# Antibody variants against a UPF0033 domain-containing protein

The target is a UPF0033 domain-containing protein: MAERQKIDARGAFCPGPLMELIAALKLASIGDEVDVWSSDKGSASDIPAWCAKVGHSVVETSEHDGYWSVVVRKAK

The starting antibody Fv, numbered sequentially along its heavy (H:) and light (L:) chains, is: VH: QVQLVESGPGRVKPSQTLSLTCTVSGDSVSNDTAHWNWIRQPAGKELEWIGRINYRERTDYNPSLKSRVTISVDRSKNEFSLTLNSVTAADTAVYFCGREQSPYGLQYWGQGTLVTVSS VL: AIQMTQSPSTLSASVGDRVTITCRASQDIYSFLAWYQQKPGKAPKLLIYDADDLQSGVPTRFSGSGSGTEFTLTISSLQPDDFASYYCQQLASGGTFGRGTKVEIK

Structure prediction before any mutation:
Amino acid sequence: MAERQKIDARGAFCPGPLMELIAALKLASIGDEVDVWSSDKGSASDIPAWCAKVGHSVVETSEHDGYWSVVVRKAK
Amino acid sequence: QVQLVESGPGRVKPSQTLSLTCTVSGDSVSNDTAHWNWIRQPAGKELEWIGRINYRERTDYNPSLKSRVTISVDRSKNEFSLTLNSVTAADTAVYFCGREQSPYGLQYWGQGTLVTVSS
Amino acid sequence: AIQMTQSPSTLSASVGDRVTITCRASQDIYSFLAWYQQKPGKAPKLLIYDADDLQSGVPTRFSGSGSGTEFTLTISSLQPDDFASYYCQQLASGGTFGRGTKVEIK
């Protein structure tokens, strides 16, 4: 089971949550997963769009009460 | 078609409060992917970002203006507003409202309204 | 606060020239930079978002490049409609604009 780093970016404006994800992925190894939490709806859609643009995988997306979780796997 | 229109008085006396309203059509101020912005530009000078508000009414202000600025929404009228306290001649500018959306940038702008601060 | 240094402040060019405008950020803004065109008396018009993505309806002679702290707007062959002022805006934290570049006819 892959270990997941959690980033709690709730309360930040887009692109704050995405910026934290990018910083975490710079330090991660290929295959590592990062779970990003955001309460800005724009960030929840922009993380998958960024991943598609640069070639990372979105493992899952889930909606919770007042926030979204997006799990990203470093692919390159 | 998203349209934004600024309205408010064109002249404000020094030390008073500047109040502007942006009327939104073709979209809702409750749009959960949009950020509603105010920007200003003195004649012949650079654009200055004032601040923004989102659908949850969270605000983000330019640090240089934050002590004097309030941005708010009126969902029933589909409007968002700017209040700038204690104005001086330096606040004379064209004021724009704008909609920021993914991708990150202001795709839609109002036409702008000139506000002159003078006695 | 993130400062944006835009250069040059004024640029004289002829129709057909390749024009390059640069913005430098005081800290890493990743790709969160937009470019705008503004003509006198008008609101700015979005040209480029996310550093290098062309906004719909913008001619392909406009392109953006860069990431991190240095960004470039290029007009590959200047047209009469392109004489205007150009601004970058960082969107990583708030929305600081560059001071602008006025592109004038030579």

All structures and binding changes here are computed predictions, not measurements.

1. Q: What does H:T59S + H:Y104H + L:F32I + L:D52E do to the starting baseline? A: Predicted affinity falls, and the baseline stays. The variant cannot be placed reliably on the target, so its contacts are unknown. In the baseline, L:Phe32 rests against the target's Pro15, Leu18 and Met19, and L:Asp52 forms a salt bridge with Lys53, while the heavy-chain positions only graze the surface. A smaller isoleucine may cover that hydrophobic patch poorly, though no replacement is tested alone.

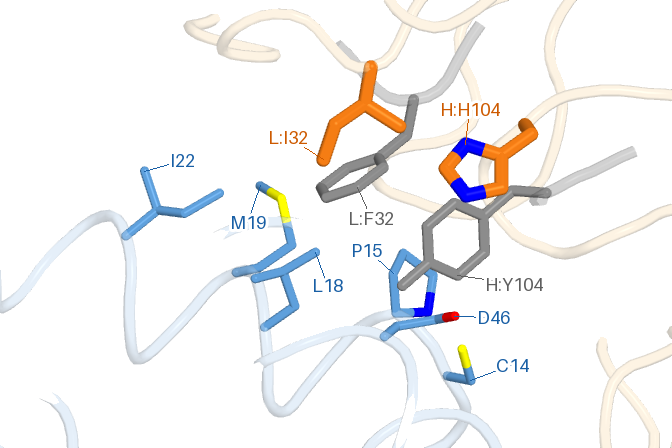
L:F32I and H:Y104H with target Pro15, Leu18, Met19 and Asp46, showing old side chains in gray, new ones in orange and target residues in blue. These views use one predicted model apiece and draw its polar contacts as dashes; the description keeps to bonds found in a majority of the models.

2. Q: How does H:Y55Q + L:Y30I + L:D50I + L:L91Y fare? A: Predicted affinity decreases, again without a dependable binding geometry, and the baseline holds. The variant removes the H:Tyr55 ring from target Lys41, the L:Tyr30 ring from Met19 and Ile22, and the L:Asp50 charge from Lys53. It also adds bulk near Pro15. Any of these could contribute.

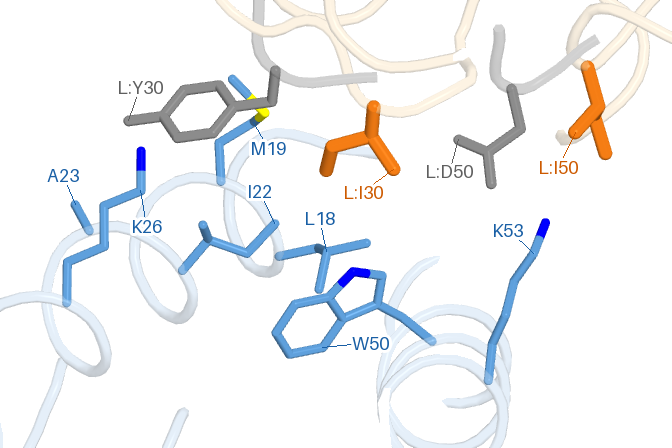
L:Y30I and L:D50I with target Met19, Ile22, Trp50 and Lys53.

3. Q: What happens with L:D50E, in CDR-L2? A: Predicted affinity is essentially unchanged, so aspartate stays. Its salt bridge to target Lys53 gives way to a glutamate that only brushes Trp50 and Lys53. Nearby L:Asp52 and L:Asp53 also pair with that lysine, which may cushion the loss.

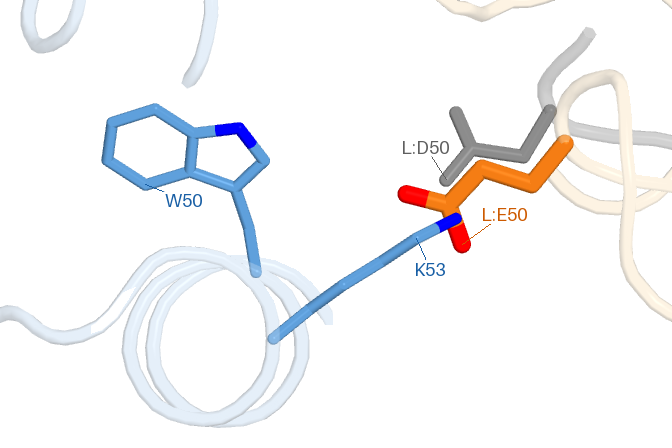
L:D50E with target Trp50 and Lys53.

4. Q: What about H:D60L + H:P103F, in CDR-H2 and CDR-H3? A: Predicted affinity rises, making this the baseline. H:Pro103 has no lasting contact, whereas phenylalanine reaches target Leu18 and Asp46, plausibly burying more surface. H:Leu60 lacks the aspartate's contact with Phe13 in this model. H:His35 shifts from Phe13 and Asp40 to Cys14, H:Asn54 leaves Phe13, and H:Arg52 gains a hydrogen bond to the Cys14 backbone. The gain belongs to the pair.

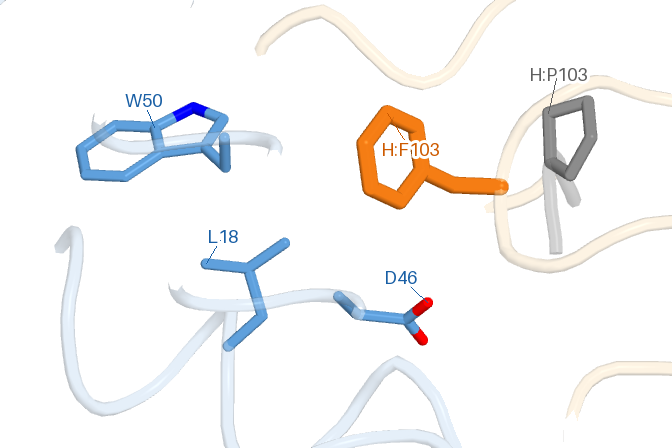
H:P103F with target Leu18, Asp46 and Trp50.

5. Q: Does H:Q107Y, at the end of CDR-H3, make a difference? A: Predicted affinity falls, and glutamine is retained. Neither side chain touches the target consistently, so the contacts offer no explanation.

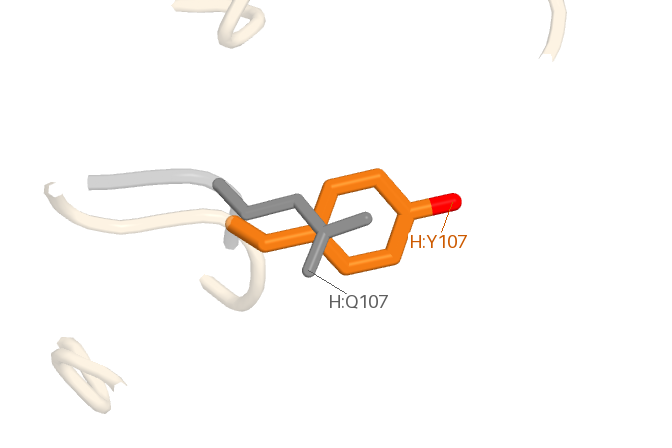
H:Q107Y, with no target residue near enough to draw.

6. Q: What comes of H:S102N + H:F103W + L:Y30R + L:L91M? A: Predicted affinity falls sharply, and the variant, whose placement is uncertain, is dropped. In the baseline, H:Ser102 hydrogen-bonds to target Asp46, with H:Phe103 alongside. Larger residues might crowd that spot, and arginine seems a poor substitute for L:Tyr30 against hydrophobic Met19 and Ile22. These effects cannot be separated.

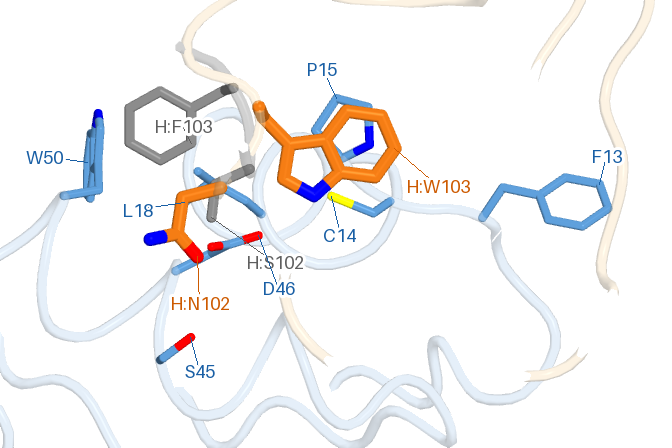
H:F103W and H:S102N, overlaid on the baseline's pose, with target Leu18, Asp46 and Trp50.

7. Q: How does the design respond to H:R56Q, in CDR-H2? A: Predicted affinity increases, and the replacement joins the baseline. Glutamine preserves the arginine's hydrogen bond to the target's Ser39 backbone, and neighboring H:Tyr55 now settles against Asp40. A shorter, neutral side chain may supply that bond while letting the loop fit better.

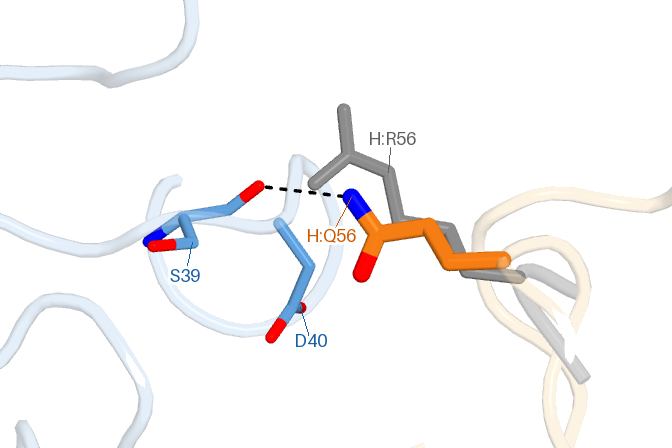
H:R56Q with target Ser39 and Asp40.

8. Q: What is the effect of H:V29I + L:Q55H? A: Predicted affinity holds roughly level, and neither is kept. These CDR-H1 and CDR-L2 positions have no stable target contact before or after. H:Tyr55 slips off target Asp40 at no evident cost.

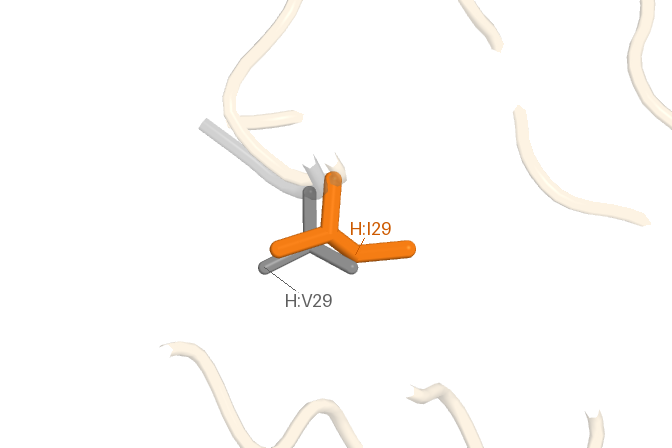
H:V29I, with no target residue in range.

9. Q: Where does H:Y104M, in CDR-H3, lead? A: Predicted affinity decreases, so the baseline keeps tyrosine. The ring only skims target Ala49, and methionine finds no steady partner. L:Asp50 gains packing against Lys53, but H:Phe103 loses Cys14 and H:Tyr55 loses Asp40. In this setting, tyrosine may help position its neighbor.

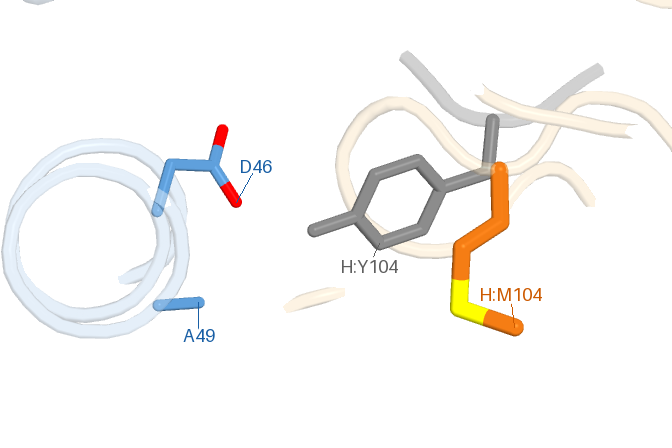
H:Y104M with target Asp46 and Ala49.

10. Q: What does H:F103I + L:D53E change? A: Predicted affinity barely moves, leaving the baseline in place. Isoleucine keeps target Pro15 and Asp46 but gives up the ring's contacts with Cys14 and Leu18. Glutamate maintains the Lys53 salt bridge and also lies against that lysine. Both may be tolerated, or one may offset the other.

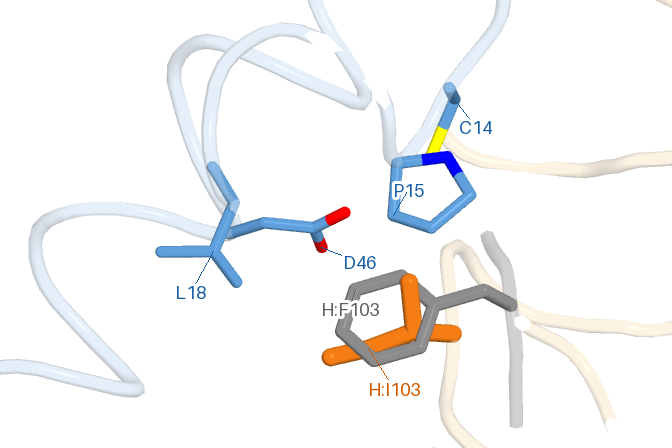
H:F103I with target Cys14, Pro15, Leu18 and Asp46.

11. Q: How about H:L60D + H:Q107D + L:S31T + L:S93Y? A: Predicted affinity stays about the same, and none is carried forward. H:Leu60 touches target Phe13 in the current baseline, as does the restored aspartate. H:His35, H:Arg52 and H:Asn54 also gain Phe13, and L:Tyr93 reaches Met19, which serine does not. H:Arg58 loses its bond to the Ala12 backbone, while H:Asp107 and L:Thr31 stay clear of the target. The extra contacts bring no net benefit.

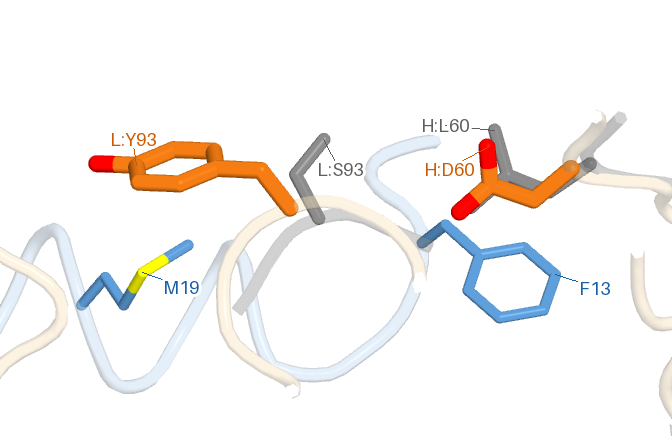
H:L60D and L:S93Y with target Phe13 and Met19.

12. Q: What does H:V29I do alone? A: Predicted affinity shows no real change, and valine remains. Neither residue engages the target. H:Tyr55 loses Asp40 and H:Leu60 loses Phe13, suggesting that those contacts count for little.

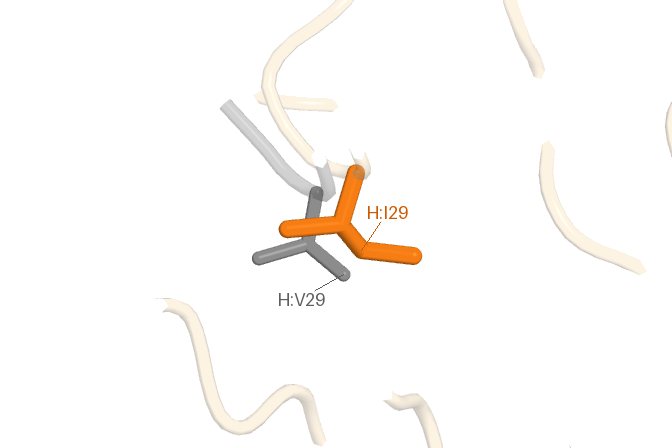
H:V29I, without any target residue close enough to show.

13. Q: Does L:S93G, in CDR-L3, matter? A: Predicted affinity is about level, so serine stays. Neither it nor glycine holds a target contact, which fits a tolerant position.

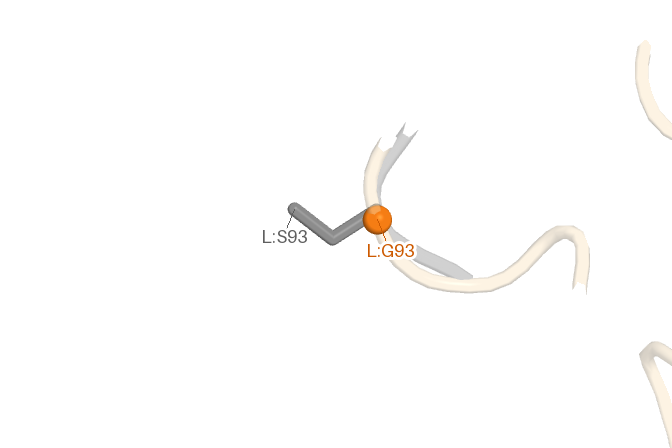
L:S93G, with no target residue nearby to draw.

14. Q: What follows from H:Y55K + H:F103L? A: Predicted affinity decreases steeply, and the baseline stands. H:Tyr55 rests on target Asp40 and hydrogen-bonds to the Lys41 backbone; lysine does neither. The backbone bonds from H:Gln56 to Ser39 and H:Arg58 to Ala12 also vanish. H:Leu103 retains Cys14, Pro15 and Asp46 but misses Leu18. A positive charge near Lys41 may unsettle CDR-H2, although leucine could share the cost.

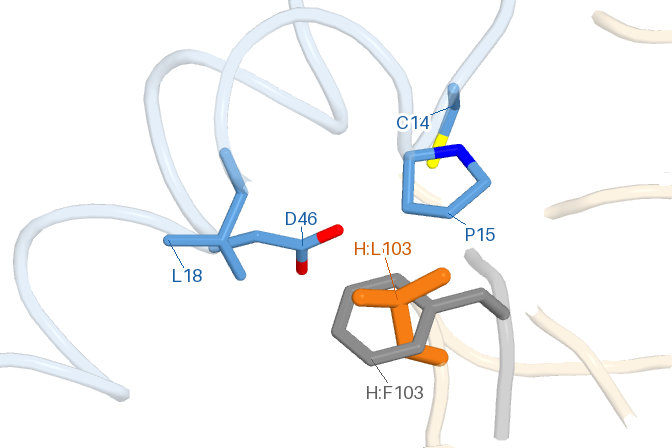
H:F103L with target Cys14, Pro15, Leu18 and Asp46.

15. Q: What results from H:E100A + H:Y104M + H:G105A + H:Q107Y, all in CDR-H3? A: Predicted affinity rises, and this becomes the baseline. H:Met104 now meets target Cys14, where tyrosine only skimmed Ala49. H:Phe103 adds packing on Ala49 and Trp50, and its backbone hydrogen-bonds to Asp46. H:His35 leaves Cys14, and H:Tyr55 loses Asp40 and Lys41. The other replaced positions make no stable contact before or after. Since H:Y104M and H:Q107Y each lower predicted affinity alone, the gain seems to depend on context, perhaps a loop reshaped by the alanines.

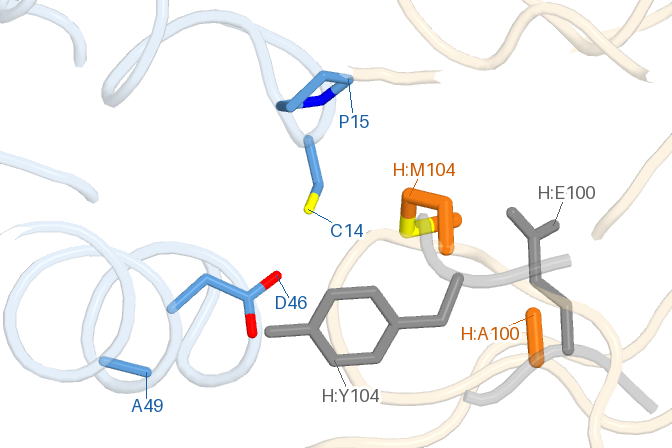
H:Y104M and H:E100A with target Cys14, Pro15, Asp46 and Ala49.

This last baseline is the best design overall, with a confidently modelled interface and predicted affinity far above the start. It carries H:R56Q + H:D60L + H:E100A + H:P103F + H:Y104M + H:G105A + H:Q107Y and the original light chain: VH: QVQLVESGPGRVKPSQTLSLTCTVSGDSVSNDTAHWNWIRQPAGKELEWIGRINYQERTLYNPSLKSRVTISVDRSKNEFSLTLNSVTAADTAVYFCGRAQSFMALYYWGQGTLVTVSS VL: AIQMTQSPSTLSASVGDRVTITCRASQDIYSFLAWYQQKPGKAPKLLIYDADDLQSGVPTRFSGSGSGTEFTLTISSLQPDDFASYYCQQLASGGTFGRGTKVEIK

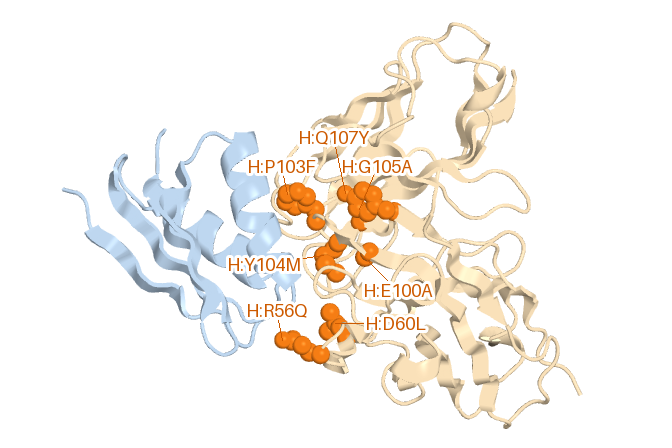
The final complex, with the target in pale blue, the binder in pale orange and side chains that differ from the start as orange spheres.

So what does this target want? The predictions favor hydrophobic cover for its helices: H:Phe103 against Leu18, Asp46, Ala49 and Trp50, and L:Tyr30 and L:Phe32 over the patch around Met19 and Ile22. Methionine at H:104 reaches Cys14, but is favored only alongside the other CDR-H3 replacements.

For the target's loops, the predictions favor hydrogen-bond donors aimed at the backbone: H:Arg52 to Cys14, H:Arg58 to Gly11 and Ala12, and neutral H:Gln56 to Ser39. Acidic side chains meet its lysines, with H:Asp32 at Lys41, L:Asp28 at Lys26, and L:Asp50, L:Asp52 and L:Asp53 around Lys53. Several of these contacts are inherited and never tested individually.

The predictions argue against H:Y104M or H:Q107Y alone. They also disfavor combinations that strip the aromatic rings from L:30 or L:32, put lysine at H:55, or enlarge H:102 and H:103 together, though no single replacement in those sets can be blamed.